Side-chain replacements in a nanobody designed against an SIS domain-containing protein

The target was an SIS domain-containing protein from Oscillospiraceae.

Target sequence: MLKPGTEAIVNRYCENEPAIAAIHKSLTQAVVVLVETFQRGGKLLVCGNGGSCADADHIVGELVKAFRIERPLDSSFAASLERLGADGKLLAQKLQGGLPAINLGSHTALMTAMDNDVGSEYVFAQQVAAYGQAEDVFLGISTSGNSRNVLLAGKTAKAKGLKTLALTGRTGGEMAEEFDLILCAGAGCTEDVQDLHSKLYHAVCAAVEYELWGD

Starting nanobody sequence: QVQLVESGGGLVQAGGSLRLSCAASGATYSIFTMTWFRQAPGKEREFVAAVSSSNGRTTYLPSVKGRFTISRDNAKNTVYLQMSSLKPEDTAVYYCGGGGTFDATSEEDVDYWGQGTQVTVSS

Here is the predicted structure of the unmutated complex.
């Protein structure tokens, strides 16, 4: 069960946005999946194209370091850093509790090599094959829900035992049938869907952080 | 805390139909798969059907496929099992289950159980 403060964060994002309120349960379930993934030592693999690649980077930035509240380091890790001397003490002071997340769209050299050698539609799937473990979760971002390279990565994740989450548009497209958990953003055009995606992943990241570090 | 309440069991003649219902309440966001299991006297509890709460994907025990249909109403947090062409071997206590995984088709994957409802199929 989630903390009351975590549920309150999710509720707050729903209060003034009908399209988000409409998927309140699925949004809460995405928080549960991510919290459980991070608690068992798994990581998030996330991808999308164009503006959804920028969204993937934004998500990474909200998970890997503090977003809304303080994230003290694990005390054992902090002690290990302090034993390194002056630099270690600075590291223990400055570093924040982080949640492992990787944007699969961030490896330019790999992406050009895959495009040239294999085909652009396999670039995300190849990284899921290499990085993915059963403890991990895959998040696909596609405003249409039909992006081929994202779908192939999701199928690869499923074959490796990862849980699969999607941020999609109104209908969810083909991803709605293939992914375990679907967050359908109910808007009619790409730009409006992407605006809703921002609110959704801010809600998810803030809620996950609060569940792990909140009071 | 999640509570599951089954209803719709009863006595029916062979070849007849029943619809079971299971209403979920409490922290229902912790349920990713709704399931039906059954247990005949002297037998182990066996999986019957499952439906994902998100994408609606269904799974069936092979011996009931084509005769039983699982469905859901997410607005009511309710799952249904429509049973048709019932046979005496379908006689069992039917249990609703709520799983914390997307593939909760074994007893170990079910986190929440209902009280059970008796289905008796007479010849």
């Amino acid at each position: 069960m989630l903390k009351p403060g975590t549920e309150a964060i999710v509720n707050r994002y729903c209060e003034n946005e009908p399209a988000i309120a409409a998927i309140h349960k699925s949004l809460t379930q995405a928080v549960v999946v991510l919290v459980e993934t991070f608690q068992r030592g798994g990581k998030l693999l996330v991808c999308g194209n164009g503006g959804s690649c920028a969204d993937a980077d934004h998500i990474v930035g909200e998970l890997v370091k503090a977003f809304r509240i303080e994230r003290p380091l694990d005390s054992s890790f902090a002690a290990s850093l302090e034993r390194l001397g002056a630099d270690g003490k600075l590291l223990a002071q400055k570093l924040q509790g982080g949640l492992p997340a990787i944007n699969l769209g961030s490896h330019t050299a790999l992406m050009t090599a895959m495009d040239n050698d294999v085909g652009s539609e396999y670039v995300f799937a190849q990284q899921v094959a290499a990085y993915g473990q059963a403890e991990d979760v895959f998040l696909g971002i596609s405003t249409s829900g039909n992006s081929r390279n994202v779908l192939l990565a999701g199928k690869t994740a499923k074959a490796k035992g990862l849980k699969t989450l999607a941020l999609t548009g109104r209908t969810g497209g083909e991803m709605a049938e293939e992914f375990d958990l679907i967050l359908c953003a109910g808007a009619g055009c790409t730009e409006d869907v992407q605006d809703l995606h921002s609110k959704l992943y801010h809600a998810v990241c803030a809620a996950v952080e609060y569940e792990l570090w909140g009071d | 805390q999640v509570q599951l309440v089954e209803s719709g069991g009863g006595l029916v003649q062979a070849g007849g139909s029943l619809r079971l219902s299971c209403a979920a309440s409490g922290a229902t966001y912790s349920i990713f798969t709704m399931t039906w299991f059954r247990q005949a006297p002297g037998k182990e509890r066996e999986f019957v059907a499952a439906v994902s709460s998100s994408n609606g994907r269904t799974t069936y025990l092979p011996s009931v496929k084509g005769r039983f249909t699982i469905s859901r109403d997410n607005a009511k947090n309710t799952v249904y099992l429509q049973m048709s062409s019932l046979k005496p071997e379908d006689t069992a206590v039917y249990y609703c289950g709520g799983g914390g995984t997307f593939d909760a088709t074994s007893e170990e994957d079910v986190d929440y159980w209902g009280q059970g409802t008796q289905v008796t199929v007479s010849s």

However plausible, the structures and binding effects described here were computed rather than measured.

The first candidate combined Asn55Thr in CDR2 with Gly100Arg in CDR3 (residues are numbered sequentially along each chain). Asn55 had formed a hydrogen bond to the backbone of target Phe179, whereas Gly100 had no stable contact. With both replacements, the binder was predicted to grip the target better. Thr55 only grazed the target, but Arg100 formed a salt bridge with target Glu36, and binder Arg57 gained a hydrogen bond to the backbone of target Ala176. The new charge pair may have helped, although neither replacement was tested alone. This candidate became the parent sequence, the best design so far and the basis for further changes.

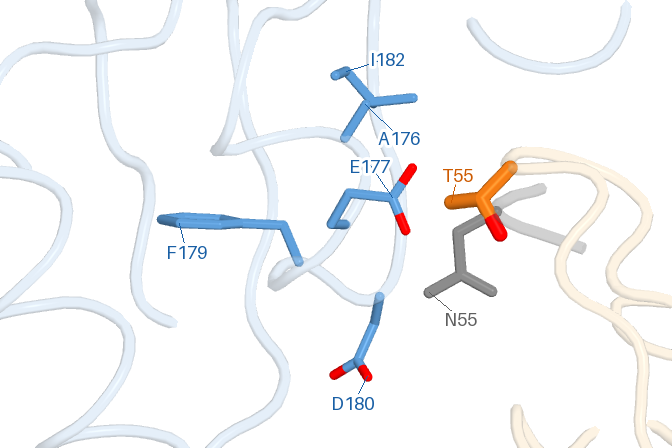
Asn55Thr near target Ala176, Phe179, Asp180 and Ile182, with the old side chain in gray, the new one in orange and target residues in blue. The close-ups each come from a single predicted structure, whose polar contacts are dashed; a bond that most other predictions lack is treated as absent in the text.

Ser54Phe altered a CDR2 serine that rested against target Leu181 and hydrogen-bonded to the backbone of target Ile182. This replacement was predicted to hurt binding severely, and it was not kept. The binder could no longer be placed reliably on the target. Phenylalanine lacks a hydroxyl and was probably too bulky for a position so close to the target strand.

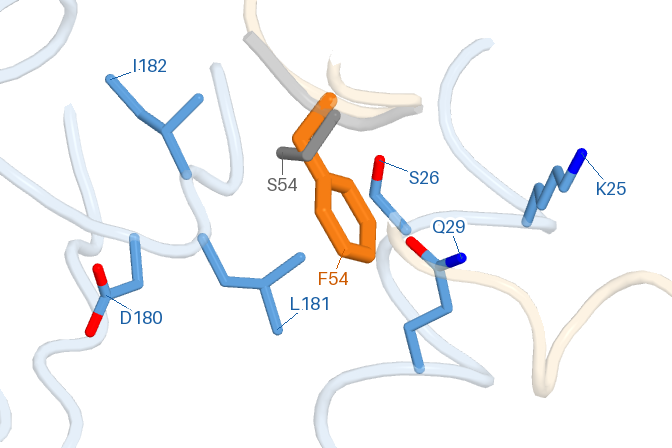
Ser54Phe laid onto the parent's pose, near target Ser26, Gln29, Leu181 and Ile182.

In CDR1, Ser30Leu replaced a residue with no persistent target contact. The computed verdict was a gain. Leu30 brushed target Met1 and Val32, and may have shielded a little of their hydrophobic surface, though such light contact explained the result only in part. The replacement entered the parent sequence.

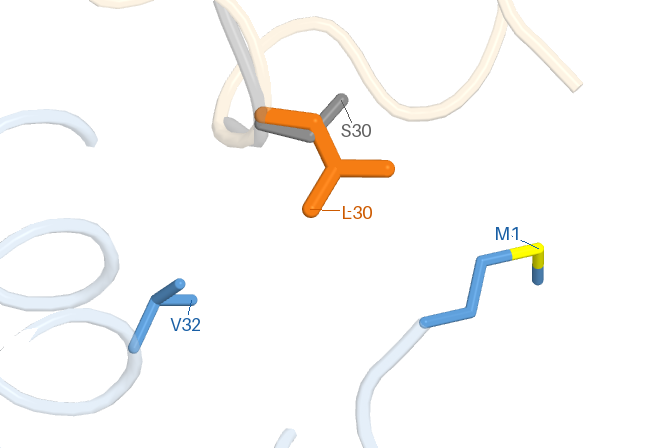
Ser30Leu beside target Met1 and Val32.

The next candidate carried Ser53Asp, at a CDR2 position that hydrogen-bonded to target Gln29. With aspartate in place, the binder appeared to match the parent sequence in predicted binding. Asp53 kept the bond to Gln29 and added a salt bridge with target Lys25. The cost of stripping water from the charged groups may have cancelled their attraction. Ser53 was retained.

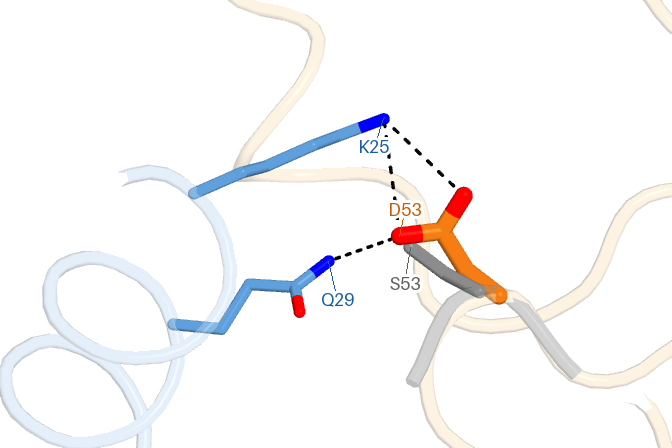
Ser53Asp with target Lys25 and Gln29.

Arg57Pro removed a CDR2 arginine that lay against target Glu177 and hydrogen-bonded to the target backbone at Ala176, Glu177 and Phe179. With proline there, the binder was expected to hold the target less well. Pro57 made no lasting contact, presumably because its short ring had neither the reach nor the hydrogen-bond donors to engage backbone carbonyls at the end of the target helix. The parent sequence was unchanged.

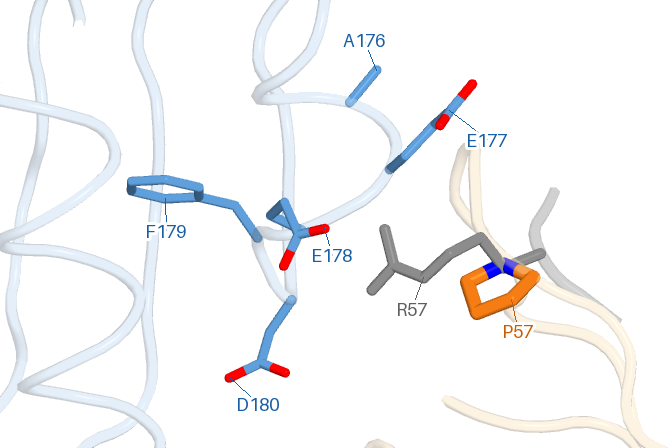
Arg57Pro facing the target segment from Ala176 to Asp180.

Thr55Trp enlarged a binder residue that had only skimmed target Ala176, Phe179, Asp180 and Ile182. Its predicted effect was to hurt binding. Trp55 did pack against target Thr171, Ala176, Ile182 and Cys184, so the contacts alone did not explain the loss. Accommodating the large ring may have strained the CDR2 loop, and threonine stayed.

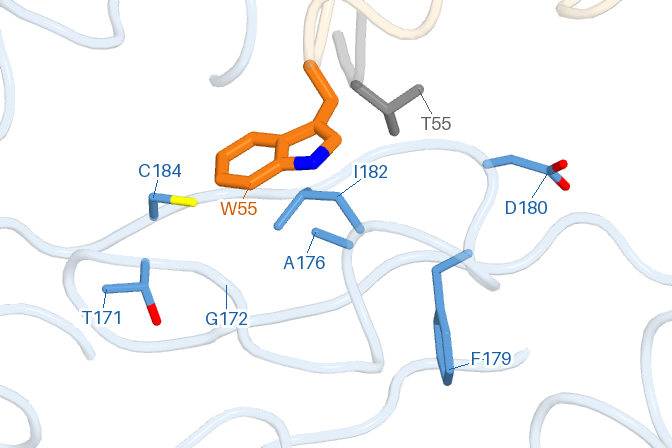
Thr55Trp among target Thr171, Ala176, Ile182 and Cys184.

In CDR3, Phe102Leu exchanged an aromatic ring that sat against target Lys163, Asp180 and Leu181 for a smaller, branched side chain. The verdict was a predicted loss. Leu102 still reached Lys163 and Asp180 but no longer packed against Leu181, which suggested that hydrophobic character was insufficient without the breadth of the ring. The parent sequence kept Phe102.

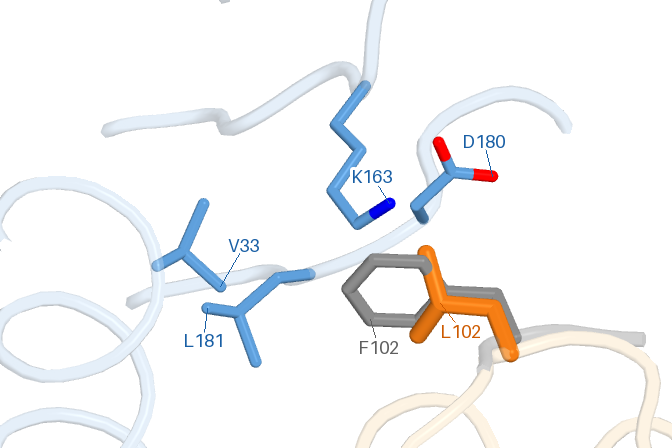
Phe102Leu with target Lys163, Asp180 and Leu181.

Another candidate paired Ile31Pro with Ser54Phe. The backbone of Ile31, in CDR1, had hydrogen-bonded to target Gln29, while Ser54 had engaged target Leu181 and Ile182. With this pair in place, the modelled binder fell far short of the parent sequence, and both replacements were dropped. No trustworthy binding arrangement emerged. Proline restricts the backbone and removes its amide hydrogen, but Ser54Phe alone had already produced a similar result, so the contribution of Pro31 remained unknown.

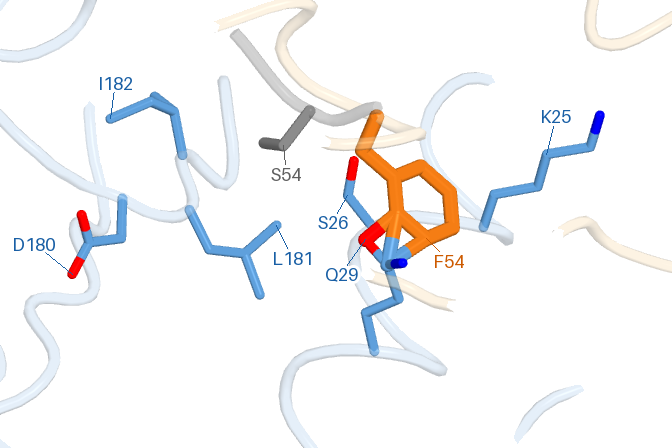
Ser54Phe, from the paired candidate, near target Gln29, Leu181 and Ile182.

Ser52Asn lengthened a CDR2 residue that made only glancing contact with target Asp180. With asparagine, the binder was predicted to grip the target more firmly. Asn52 hydrogen-bonded to the backbone of Asp180. In addition, binder Ser54 gained a hydrogen bond to target Ser26, and Asn74 of the nanobody framework settled against target Lys25. The longer amide probably spanned a gap that serine could not, and may have seated the neighbouring residues more closely. This candidate became the parent sequence.

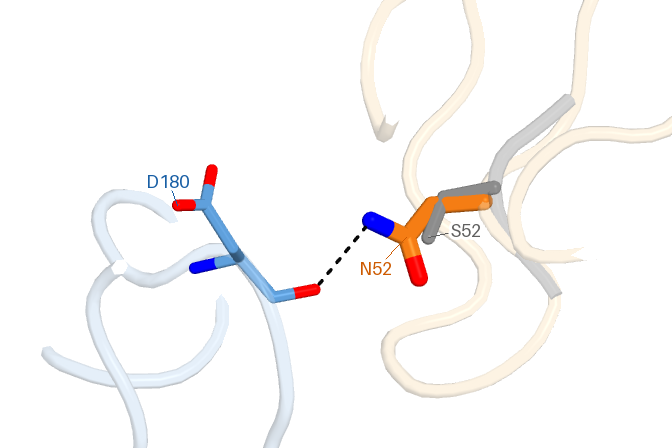
Ser52Asn beside target Asp180.

Ser54Leu was then combined with Arg100Gly. Ser54 now hydrogen-bonded to target Ser26 as well as contacting target Leu181 and Ile182, and Arg100 was paired with target Glu36. Together, the replacements were computed to hurt binding greatly, and neither was adopted. The position of the binder became too uncertain to assign contacts. Crowding by leucine and removal of the salt bridge were both plausible causes, but their shares could not be separated.

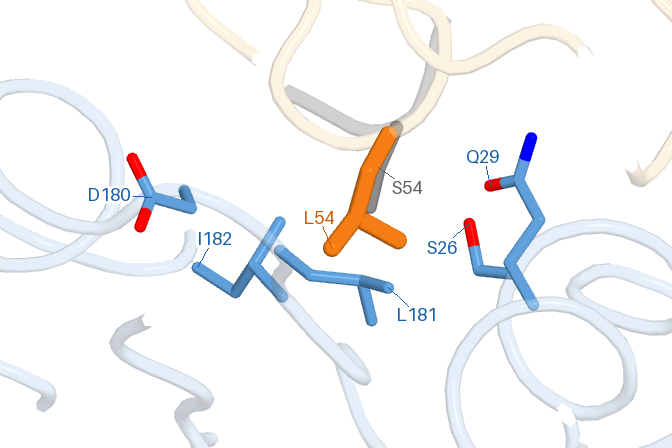
Ser54Leu laid onto the parent's pose, near target Ser26, Leu181 and Ile182.

Ser54Ala removed only the hydroxyl from the serine that bonded to target Ser26 and the backbone of target Ile182. The computed verdict was a large loss. Ala54 still lay against target Leu181, but both hydrogen bonds disappeared, as did the packing of binder Thr55 with target Ile182 and of binder Asn74 with target Lys25. Since alanine added no bulk, crowding could not account for every loss at this position, and the hydroxyl itself seemed to anchor the loop. Ser54 remained.

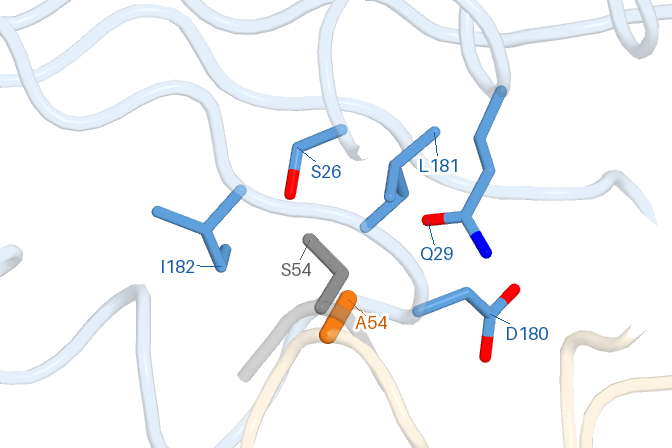
Ser54Ala with target Ser26, Leu181 and Ile182.

Phe32Ala and Arg57Tyr were introduced together. Phe32, in CDR1, had rested on target Gln29 and Val33, and Arg57 had bonded to the target backbone at Ala176, Glu177 and Phe179, close to the like charge of target Lys158. With these replacements, the binder was expected to grip the target far less well. Ala32 scarcely reached Gln29, and Tyr57 found no stable partner. Binder Asn74 and Phe102 also lost their packing against target Lys25 and Lys163, respectively. Weakening two loops at once probably loosened the wider interface, although the blame could not be apportioned. The candidate was set aside.

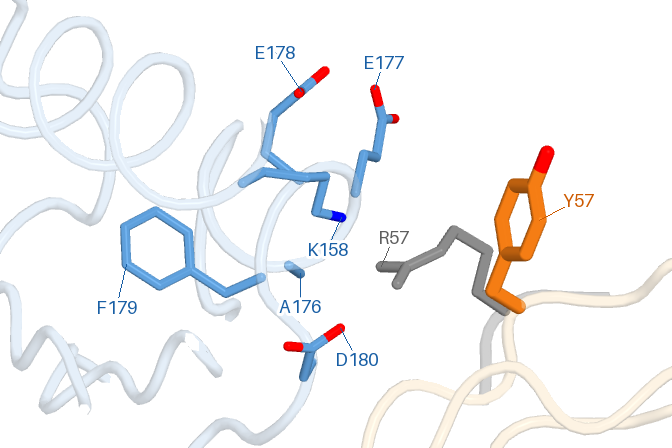
Arg57Tyr near target Lys158, Ala176, Glu177 and Phe179.

Ser54Asp placed a carboxylate where the binder's serine had met target Ser26, Leu181 and Ile182. With it in place, the binder was predicted to underperform the parent sequence by a wide margin, and serine was kept. No dependable bound structure was obtained. Polarity alone was apparently not enough, perhaps because aspartate is larger, costly to bury and unable to donate a hydrogen bond through its charged side chain.

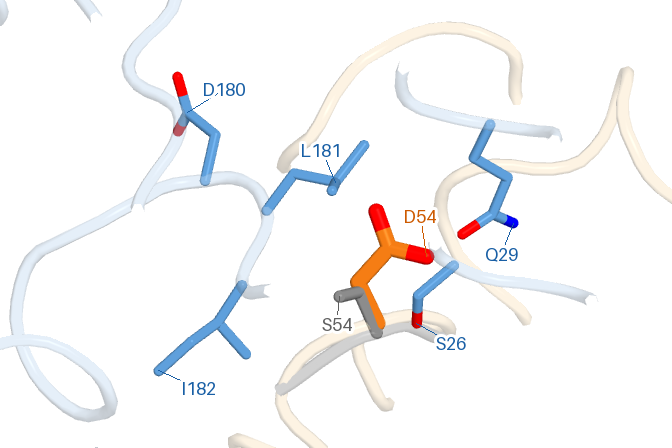
Ser54Asp laid onto the parent's pose, near target Ser26, Asp180, Leu181 and Ile182.

Thr55His changed a binder residue that by this stage packed against target Ile182. In the prediction, it hurt binding markedly. His55 made only faint contact with target Ala176, Phe179, Asp180 and Ile182. Although binder Leu30 gained packing against target Val32, Ser54 lost its bond to target Ser26 and Asn74 its packing with target Lys25. As with tryptophan, a ring here may have disturbed the seating of CDR2. The parent sequence stood.

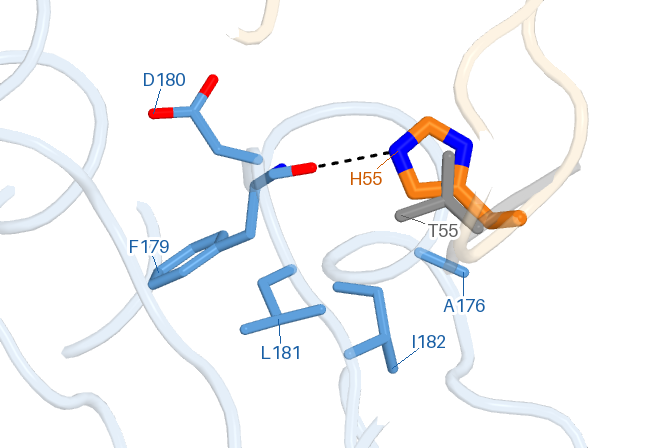
Thr55His with target Ala176, Phe179, Asp180 and Ile182.

Arg57Phe removed the binder's positive charge near target Lys158, along with the group that bonded to the target backbone at Ala176, Glu177 and Phe179. The modelled verdict was a loss. Like proline and tyrosine before it, Phe57 established no sustained contact. The hydrogen bonds of arginine seemed to outweigh any repulsion from the lysine, and Arg57 was retained.

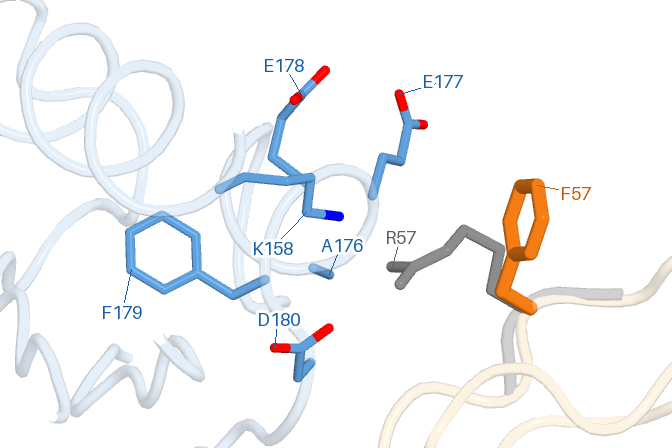
Arg57Phe near target Lys158, Ala176, Glu177 and Phe179.

In the binder's CDR1, Thr28Gln extended a residue that lightly touched target Lys25. With glutamine in place, predicted binding was about level with that of the parent sequence. Gln28 likewise only grazed Lys25, consistent with a peripheral position, and new packing of binder Leu30 against target Val32 brought no evident advantage. The replacement was not carried forward.

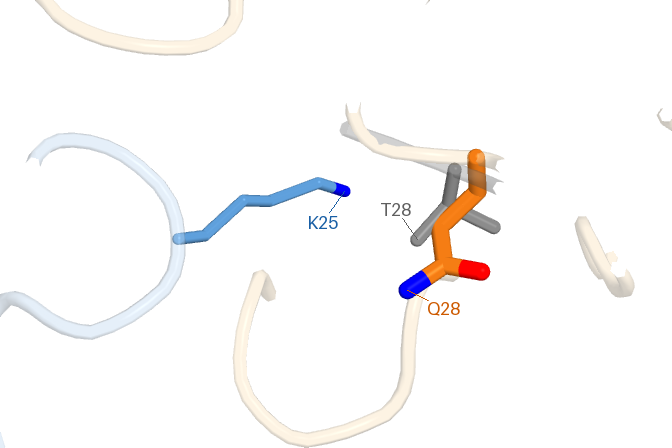
Thr28Gln beside target Lys25.

The best design overall carried Ser30Leu, Ser52Asn, Asn55Thr and Gly100Arg. It was predicted to bind far better than the starting nanobody, and its interface was modelled with confidence.

Final nanobody sequence: QVQLVESGGGLVQAGGSLRLSCAASGATYLIFTMTWFRQAPGKEREFVAAVNSSTGRTTYLPSVKGRFTISRDNAKNTVYLQMSSLKPEDTAVYYCGGGRTFDATSEEDVDYWGQGTQVTVSS

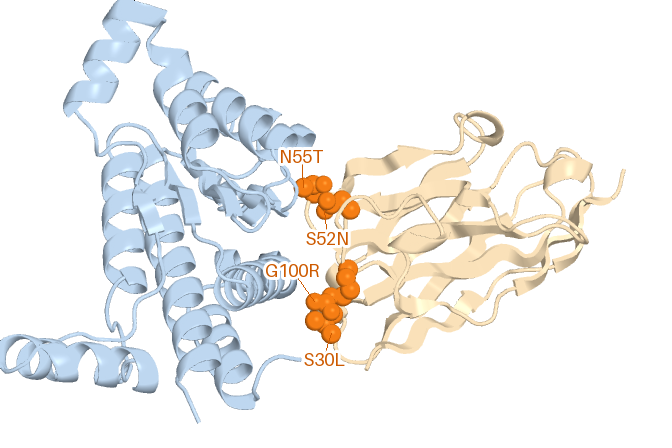
The final complex, with the target in pale blue, the binder in pale orange and the side chains that differ from the start as orange spheres.

Taken together, the predictions favored a binder whose CDR2 hydrogen-bonded to the target backbone between Ala176 and Ile182. This called for an asparagine amide at binder position 52, the small hydroxyl of serine at 54, and the long, donor-rich side chain of arginine at 57, with a compact threonine at 55. Around that core, they favored retaining Phe102 against target Lys163, Asp180 and Leu181, and a hydrophobic leucine at 30 near target Met1 and Val32. Support for Phe32 against target Gln29 and Val33, and for Arg100 opposite target Glu36, came only from paired replacements. Binder Tyr29 contacted target Leu2, Glu7, Thr28 and Val32, but was never varied.

The predictions argued most strongly against replacing Ser54, where smaller, bulkier and acidic side chains all fared badly. They also disfavored rings at binder position 55 and proline or aromatic residues at 57, while an acid at 53 or a longer amide at 28 offered no clear benefit. An extra contact did not guarantee better predicted binding, and the favored changes were those that added to the interface while preserving the hydrogen bonds from Ser54 and Arg57 to the target backbone.